Student: The target is a bacterial L,D-transpeptidase catalytic domain, from a family of enzymes that cross-link the cell wall. The binder is a 66-residue miniprotein.
Target sequence: MQKAASTGKNDIGNTYVEIDLSRQHLWFYKAGRLITEGDIVSGNVNNDCATPAGIYSLVYKQKDTVLKGQGYASPVNFWMPFNGGIGIHDASWRYNFGGDIYTTNGSHGCINAPYDLANKIFNNIEPGTPVVCYNE
Starting binder sequence: QHLLRVNNSDPEVRKKGLEVARERKPNVKRALIKPARDPNDPKTIRVMIIFEENGQVKIEKFTAKL

Backbone model:
């Protein structure tokens, strides 16, 4: 992680990931261009697992790993953590994304994305990229 | 944050959005700034600013004229 805002003081810049938790949608911009976007499933708001709002930064990225927690182990193709154990990853076990899924069948806090969305982000994102999570 | 918005590649809209953010939230250290033309009045800019204050993410919305 970069020490001090090395990209620009008081500025996220024009390369960032935007996650609107109310819309359950993600956009990834690089150098001012929209690289990819899509619906996601965030943490279950009705099971004390809501994804925390905040302005974070990607810490690292890792391909082909297993995410483990209390009572689960989930293999993922793309792991992009931005807040402790919370990150963006693909979720092969999900058929649908977006809508109000996160209120009944949300994650433990991570941003679950379709394979193609996660793949496109993974191949174009770099550590230090801001990840902005918010509710409207 | 000074950012291009999904609904706008227009430099005039981006510039106005940044001006609004500097004027209305001058003390915010990091922000995502989302300007867009009002669909009902293209001379009016709606600006959403997402920022952190006291450890919490806040959203404020403003309008301004081009």
What does the site on the target look like?

Tutor: It joins several surfaces. One is the target's loop from Thr7 to Asn14, which offers backbone groups and the acidic Asp11. Beside it lie strand residues Tyr16 and Glu18, then the stretch from Ala53 to Ser57, and finally the end of the chain, with Tyr134 and Glu136. So the site mixes greasy and aromatic patches, exposed backbone and scattered charge.

Student: And how does the starting binder sit on it?

Tutor: Its strands do most of the work. Binder Leu32 packs against target Tyr16 and Glu18, and binder Lys34 forms a salt bridge with Glu18. Binder Arg30 and Glu52 both hydrogen-bond to the backbone of target Ile55. Binder Val57 rests on Ala53 and Gly54, while Ile50 and Ile59 cover Tyr134. Keep in mind that the structures and the changes in binding described here are all computed by a model; none has been measured.

Student: Take Asn27Gly/Gln56Glu first. Asn27 is in a loop and Gln56 in the third strand. What happens?

Tutor: Predicted affinity is essentially unchanged, so the starting design stays the running best. Neither binder residue has a steady contact with the target, before or after. That fits the flat result: edits away from the interface have little to gain or lose directly.

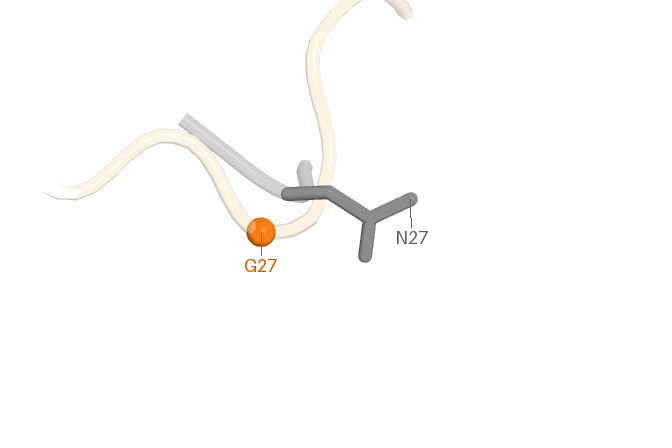
Close-up of Asn27Gly, old side chain gray and new one orange; target residues are blue in these views, but none is close enough to be drawn here. Dashes in these pictures mark polar contacts in a single prediction; the description keeps to bonds found in a majority of the models.

Student: What about Glu52Arg, in the middle of the second strand? It swaps a negative side chain for a positive one.

Tutor: Predicted binding is far weaker, and the edit is dropped. Glu52 hydrogen-bonds to the backbone of target Ile55 and packs on that residue. With arginine, the model finds no pose it can trust, so there are no new contacts to read. Losing the glutamate's contacts is a likely part of the problem.

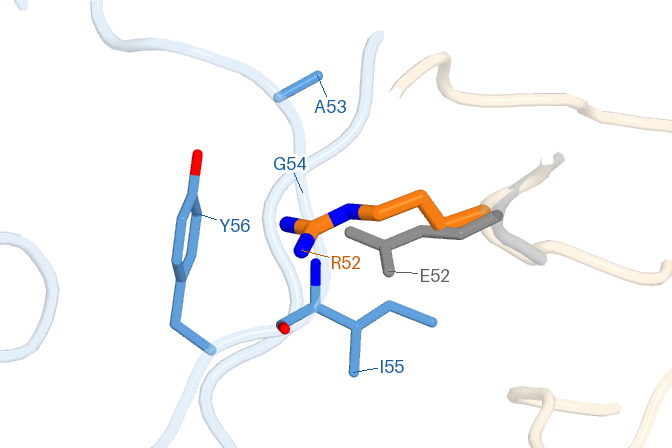
Close-up of Glu52Arg, with the variant laid onto the earlier design's pose, near target Ala53, Gly54, Ile55 and Tyr56.

Student: Now a pair, Leu32Met/Ile50Arg, on neighbouring strands. One edit keeps a greasy side chain; the other brings in a charge.

Tutor: The predicted effect is strongly negative, so the running best stands. Leu32 packs on target Tyr16 and Glu18, and Ile50 on Tyr134; the variant has no reliable pose. Putting a charge where isoleucine covers an aromatic ring may be the costlier step, but the pair cannot show which edit does the harm.

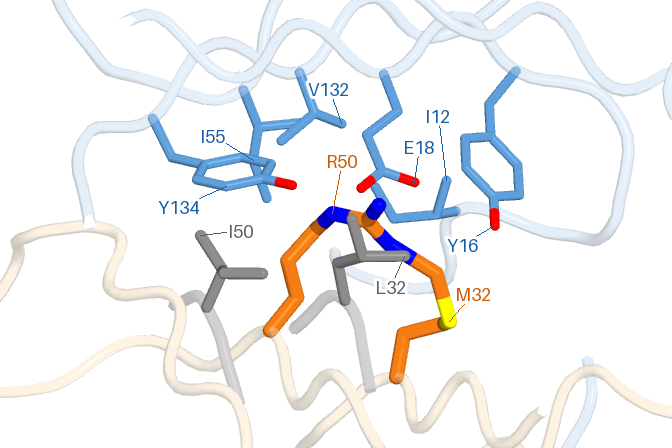
Close-up of Ile50Arg and Leu32Met, near target residues including Tyr16, Glu18 and Tyr134.

Student: Val57Gly removes a whole side chain from the third strand. How does that fare?

Tutor: Predicted affinity decreases, and valine is kept. Val57 packs on target Ala53 and Gly54, whereas glycine only grazes them. The pose shifts, and binder Asn7 picks up a hydrogen bond to Tyr16, yet the variant still ranks lower. The lost greasy contact is the probable reason.

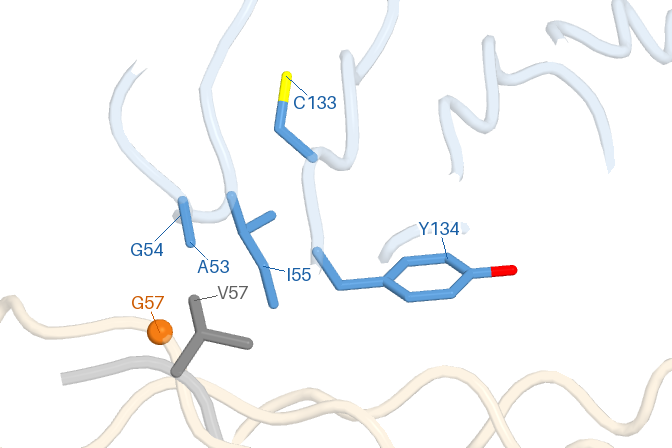
Close-up of Val57Gly, near target residues including Ala53, Gly54 and Tyr134.

Student: And Arg30Glu, a charge reversal in the loop just before the first strand?

Tutor: Predicted binding is weaker, so Arg30 remains. The arginine hydrogen-bonds to the backbone of target Ile55 and packs against its side chain. The glutamate makes only slight contact with Ile55, and the pose moves. The shorter side chain, with the opposite charge, probably cannot replace that hydrogen bond.

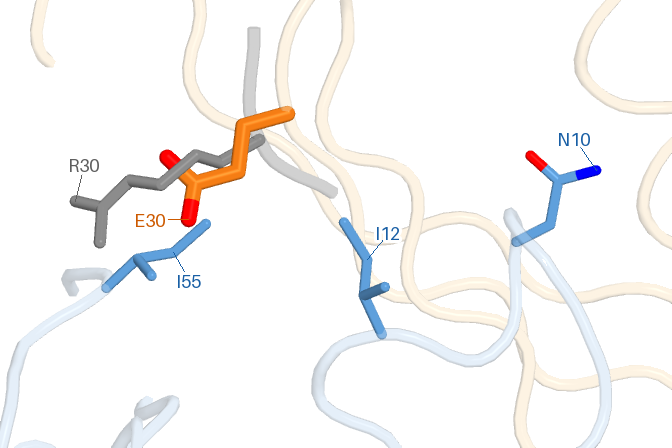
Close-up of Arg30Glu, near target Asn10, Ile12 and Ile55.

Student: Lys29Leu/Val57Asp changes a loop residue and returns to position 57, this time with a charge.

Tutor: This variant is predicted to bind far more weakly, and it is not carried forward. In the running best, the backbones of binder Lys29 and target Asn10 are hydrogen-bonded, and Val57 covers Ala53 and Gly54. The model gives no dependable placement for the variant. A charged aspartate is a poor match for valine's greasy contact, though the Lys29 edit may contribute too.

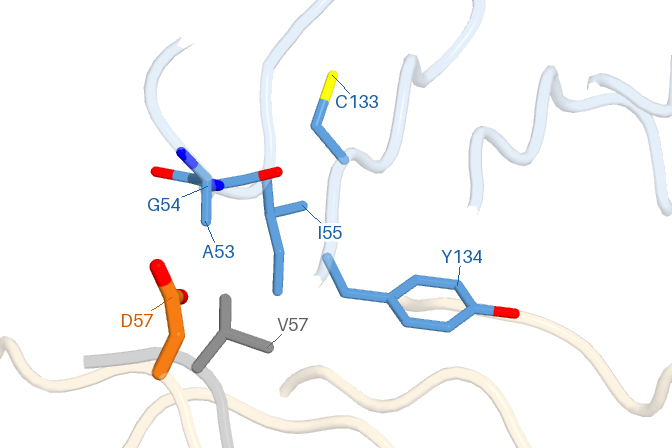
Close-up of Val57Asp, near target residues including Ala53, Gly54 and Tyr134.

Student: Leu32Phe offers a larger, aromatic side chain on the first strand. Does this site take it?

Tutor: Predicted affinity decreases, and leucine stays. Leu32 packs on target Tyr16 and Glu18. Phenylalanine keeps Tyr16 and reaches Val132, but loses Glu18, and the whole pose shifts. The bulkier ring probably fits less well here, even though it finds a new greasy neighbour.

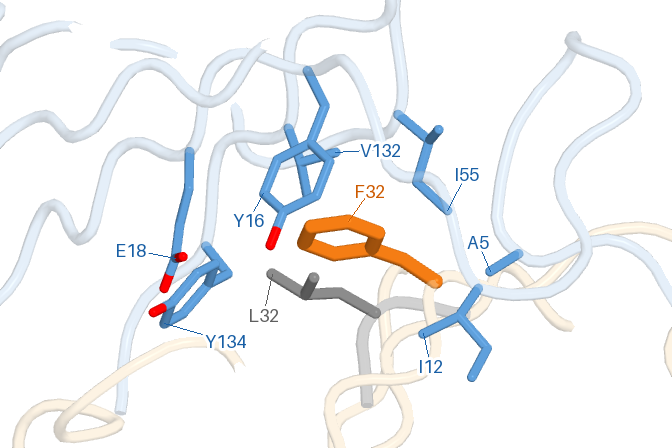
Close-up of Leu32Phe, near target residues including Ile12, Tyr16, Glu18 and Val132.

Student: Asn7Asp adds a negative charge in the loop ahead of the helix.

Tutor: The predicted effect is positive, and Asn7Asp is carried forward in a new running best. Residue 7 has no steady contact with the target before or after, so any benefit is indirect. The pose shifts: binder Arg14 gains a salt bridge with target Asp11, Leu18 packs on Asp11, and Leu32 reaches Ile12. Binder Lys34 loses its hydrogen bond to Tyr134. The contacts don't show how the aspartate brings this about.

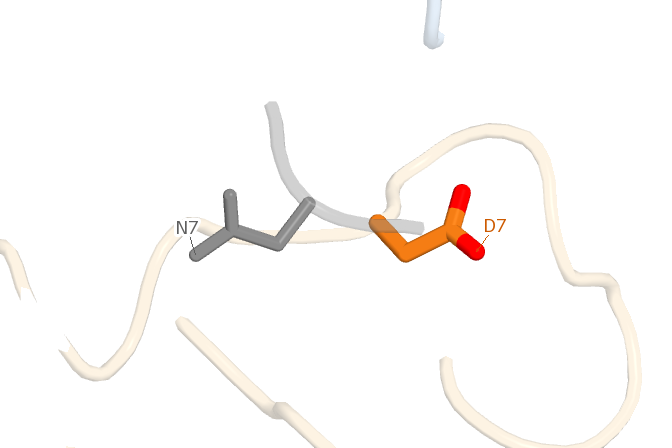
Close-up of Asn7Asp, with the old binder laid onto the new pose; no target residue is close enough to be drawn.

Student: With Asp7 in place, consider Asn8Ser/Asn27Trp, two edits in separate loops.

Tutor: Predicted binding is much weaker, and the running best is unchanged. Asn8 lightly touches target Asn14 and Gly32, and serine loses even that; neither Asn27 nor the new tryptophan has a steady contact. The larger change is elsewhere. The pose shifts, Arg14 and Leu18 lose Asp11, and the backbone hydrogen bond between binder Ala31 and target Asn10 disappears. Which edit causes this can't be told.

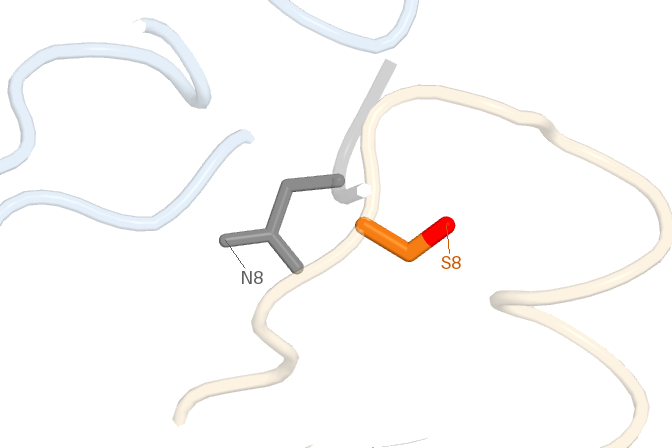
Close-up of Asn8Ser, with the old binder laid onto the new pose; no target residue is close enough to be drawn.

Student: Ala31Val/Leu32Ile puts branched side chains side by side on the first strand. Both are still greasy.

Tutor: Even so, predicted affinity falls sharply, and neither edit is kept. In the running best, Ala31's backbone hydrogen-bonds with the backbones of target Asn10 and Ile12; valine merely brushes that loop. Isoleucine keeps Leu32's contacts with Ile12, Tyr16 and Val132 but loses Glu18. Glu52 also lets go of Gly54 and the Ile55 backbone. Valine's extra bulk may disturb the strand pairing, but the edits aren't separated.

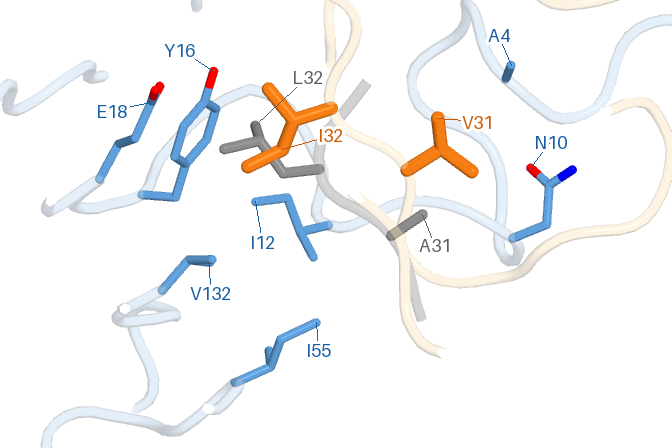
Close-up of Leu32Ile and Ala31Val, near target residues including Asn10, Ile12, Tyr16 and Glu18.

Student: Arg14Ser/Arg30Leu removes two positive charges, one on the helix and one in the loop.

Tutor: The predicted effect is negative, so both arginines stay. Arg14 gives up its salt bridge with target Asp11. Arg30 gives up hydrogen bonds to the Ile55 backbone and to Ser57, while the new leucine packs on Ala4, Ala5, Ser6 and Ile12. Binder Glu52 even gains a salt bridge with Lys3. New greasy contact apparently doesn't repay the lost polar ones, though the pair leaves each edit's share open.

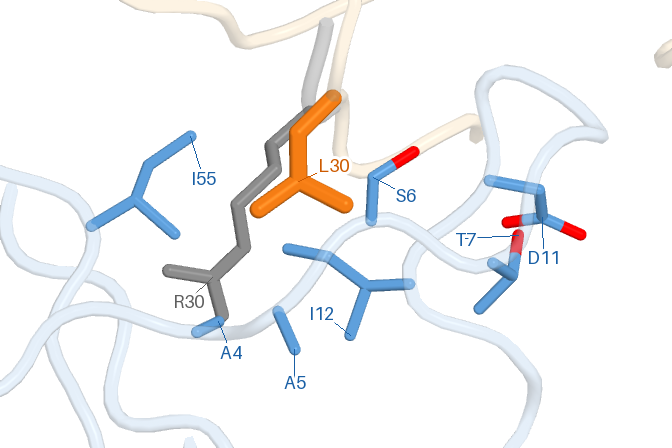
Close-up of Arg30Leu, near target residues including Ala4, Ala5, Ser6, Ile12 and Ile55.

Student: What of Arg30His/Ile33Glu? Histidine is still polar, and the glutamate goes into the first strand.

Tutor: Predicted binding is weaker, and the running best holds. His30 packs on target Ile12 and Ile55 but has none of Arg30's hydrogen bonds. Ile33 packs on Asp11, while Glu33 has no steady contact. As the pose shifts, Arg14 and Leu18 also lose Asp11, and binder His2 leaves Trp27. A negative side chain near the acidic Asp11 is a plausible source of trouble, but the histidine may share the blame.

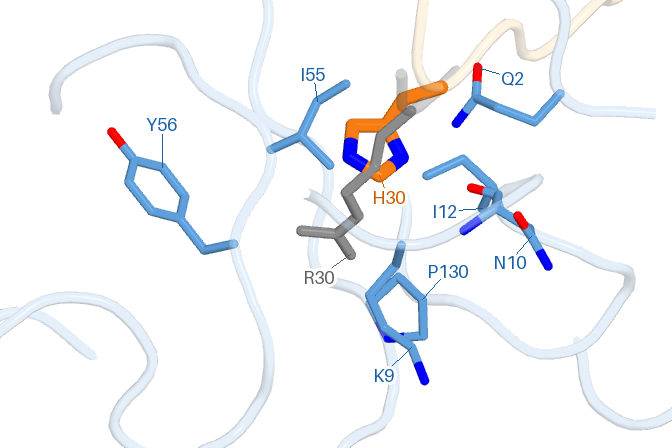
Close-up of Arg30His, near target residues including Ile12, Ile55 and Tyr56.

Student: Back to position 57, with Val57Leu. It is greasy and only a little larger.

Tutor: Predicted affinity drops here too, so valine remains. Leucine keeps target Ala53, Gly54 and Tyr134 and adds Ile55, so the local contacts alone would not suggest a loss. Elsewhere, though, His2 loses Trp27, Glu52 loses Gly54, and Ile59 loses Glu136. The extra size may cost more around it than it gains.

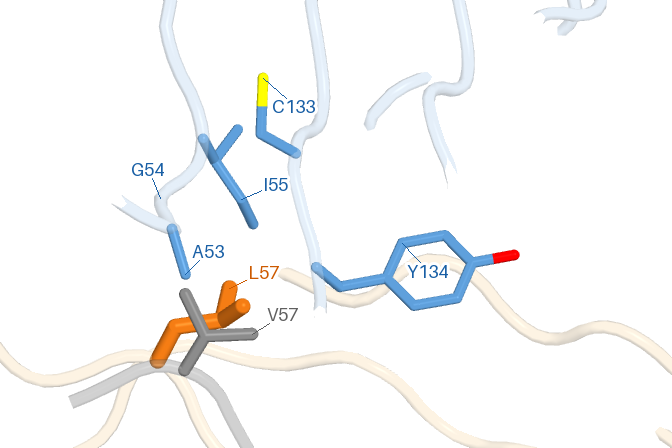
Close-up of Val57Leu, near target Ala53, Gly54, Ile55, Cys133 and Tyr134.

Student: Arg22Gly/Ile59Lys trims the helix and puts a positive charge near the end of the third strand.

Tutor: This variant is predicted to bind more strongly, and both edits enter the running best. Lys59 still packs on target Tyr134 and hydrogen-bonds to the backbone of Asn135, although it loses the packing on Glu136. Position 22 touches the target only lightly either way. On the helix, Leu18 gains Gly8, Glu19 gains Thr7, and the backbone of Ala21 hydrogen-bonds to Asn10. Lysine's mix of greasy chain and polar tip suits this edge, but the pair doesn't say how much each edit adds.

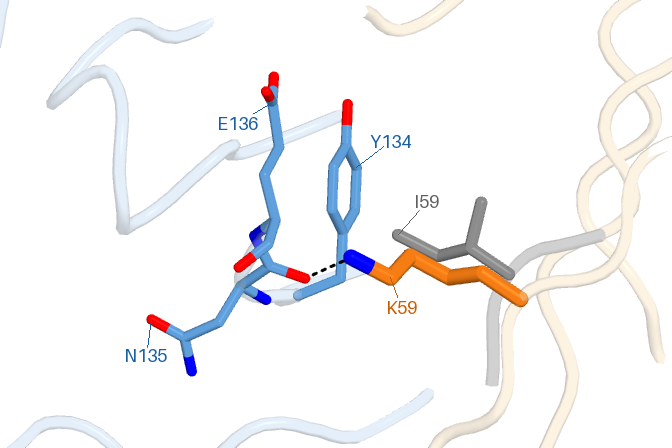
Close-up of Ile59Lys, near target Tyr134, Asn135 and Glu136.

Student: From that design, Val57Phe tries an aromatic ring at position 57.

Tutor: Predicted binding becomes far weaker, and the edit is rejected. The ring packs on target Ala53, Gly54 and Tyr134, so contact at the position itself isn't missing. But Glu19 loses Thr7, Arg30 loses its hydrogen bond to the Tyr56 backbone, and Glu52 loses Gly54. Phenylalanine is probably too big to sit here without disturbing its surroundings.

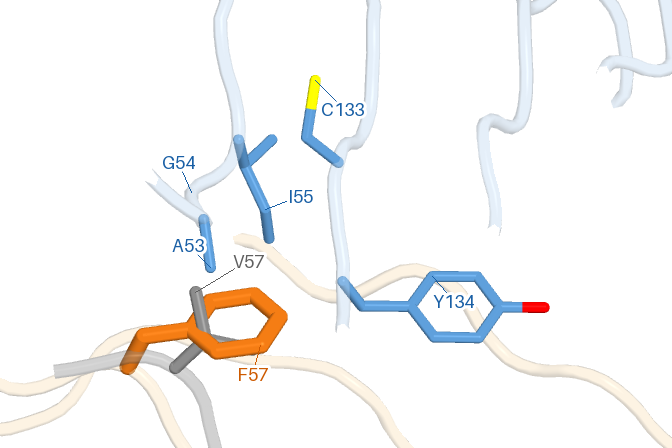
Close-up of Val57Phe, near target Ala53, Gly54, Ile55, Cys133 and Tyr134.

Student: Asn8Ala tests the loop asparagine on its own.

Tutor: Predicted affinity decreases, and Asn8 stays. In this running best, it hydrogen-bonds to target Tyr16 and packs on Gly32; alanine has no steady contact. Arg30 gains packing on Ile55, but Glu19 loses Thr7. The likely cost is the polar contact with the tyrosine, which alanine's side chain cannot make.

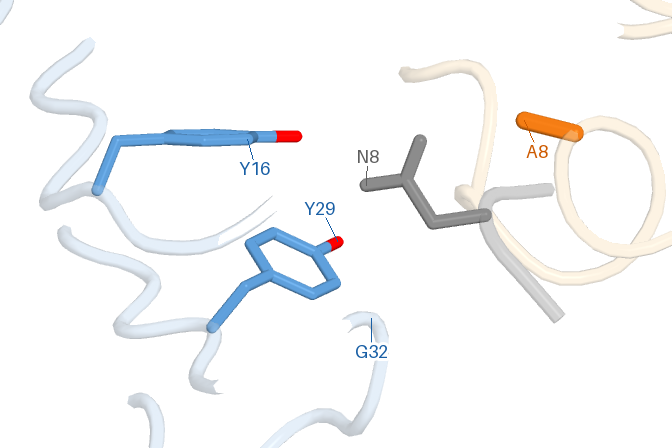
Close-up of Asn8Ala, near target Tyr16, Tyr29 and Gly32.

Student: And Arg30Ser, a small polar side chain in place of the long arginine?

Tutor: The predicted effect is negative, so the arginine is kept. Arg30 hydrogen-bonds to the Tyr56 backbone and to Ser57 of the target. Serine only packs on Ile55, and the helix loses both Glu19's contact with Thr7 and Ala21's backbone hydrogen bond to Asn10. Serine can form hydrogen bonds, but it is probably too short to replace arginine's.

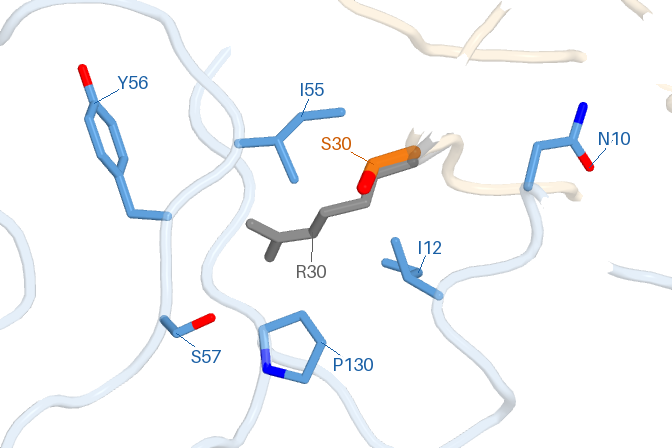
Close-up of Arg30Ser, near target residues including Ile55, Tyr56 and Ser57.

Student: Arg14Leu gives up the helix's positive charge facing Asp11. Can the design afford that?

Tutor: It can, according to the model: predicted affinity increases, and Leu14 joins the running best. Arg14's salt bridge with target Asp11 and its packing on Asn14 both go, and the leucine has no steady contact of its own. Instead, binder Arg5 forms a salt bridge with Asp11 and packs on Gly13, while His2 hydrogen-bonds to Tyr29. Asn8 loses Gly32, and Glu52 loses Ile55. Asp11 thus keeps a positive partner, which may be why the loss of Arg14 is tolerated.

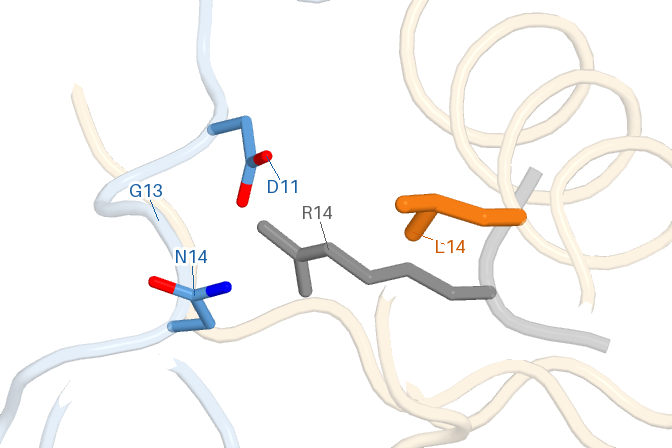
Close-up of Arg14Leu, near target Asp11, Gly13 and Asn14.

Student: Val57Ile/Lys59His changes two residues on the third strand. Both swaps look fairly mild.

Tutor: Predicted binding is nevertheless far weaker, and the running best stays as it is. Isoleucine keeps target Ala53 and Gly54 and gains Ile55, but loses Tyr134. Lys59 packs on Tyr134 and forms a salt bridge with Glu136; histidine packs on Glu136 and hydrogen-bonds to the Asn135 backbone. His2 also loses Tyr29, and Arg5 and Leu18 lose their packing on the target's loop. Losing lysine's firm positive charge may matter, but the two edits can't be told apart.

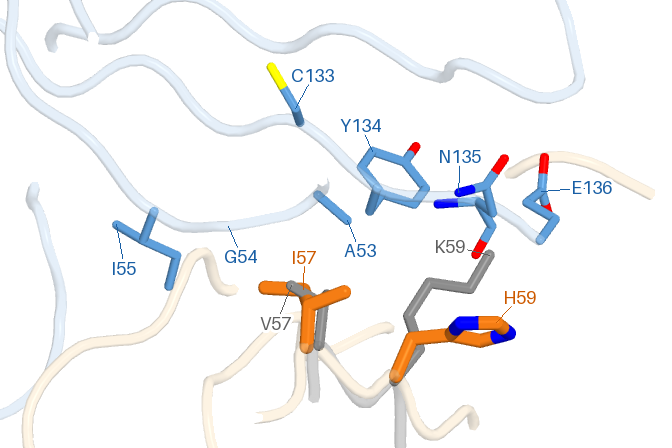
Close-up of Val57Ile and Lys59His, near target residues including Ala53, Gly54, Tyr134 and Glu136.

Student: So which design comes out on top?

Tutor: The one carrying Asn7Asp, Arg14Leu, Arg22Gly and Ile59Lys. Its predicted binding is far stronger than the starting design's, and the model is confident of its interface.
Final binder sequence: QHLLRVDNSDPEVLKKGLEVAGERKPNVKRALIKPARDPNDPKTIRVMIIFEENGQVKKEKFTAKL

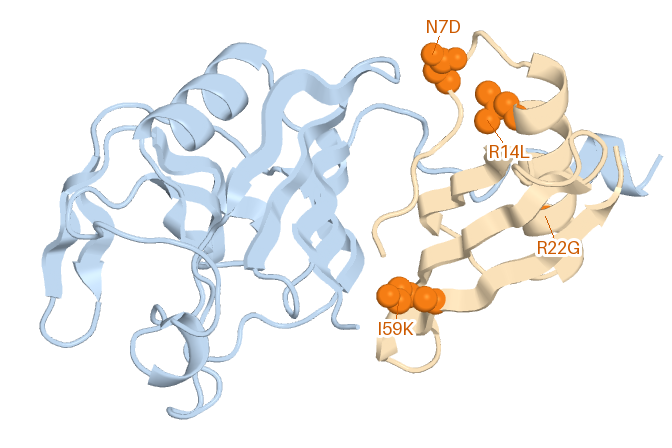
The whole final complex, target pale blue and binder pale orange, with the side chains that differ from the start shown as orange spheres.

Student: What does this target want from a binder, then?

Tutor: The predictions favor a few clear things. At binder position 30, keep arginine: glutamate and serine each lower predicted affinity alone, and leucine and histidine do so in pairs. Its hydrogen bonds around target Ile55 to Ser57 are the feature to preserve.

At position 57, keep valine, a compact greasy residue against Ala53 and Gly54. Glycine is too small, while leucine and phenylalanine fare worse despite good local contact. Aspartate and isoleucine also fail, but only alongside other edits.

On the first strand, leucine at 32 suits the patch around Tyr16 and Glu18, and phenylalanine is worse. Ala31 pairs backbone to backbone with the target's loop, so adding bulk there looks risky, though it is tested only in a pair. Glutamate at 52 is favored over arginine, and asparagine at 8 over alanine.

Student: And where do charges belong?

Tutor: Opposite the target's own. Asp11 is served by a positive side chain, from Arg14 or later Arg5; Glu18 by Lys34; Glu136 by Lys59; and Lys3 by Glu23 in the final design. Only some of these are tested by edits, and the gain with Lys59 comes together with Arg22Gly. Avoid putting charge into the greasy contacts at 50 and 57, or a negative side chain at 33 beside Asp11, bearing in mind that those warnings come from paired edits.

Finally, look beyond the edited residue. Asn7Asp and Arg14Leu raise predicted affinity without steady contacts of their own, while Val57Leu lowers it despite gaining one. A local contact is a useful clue, but the whole interface has to stay in place.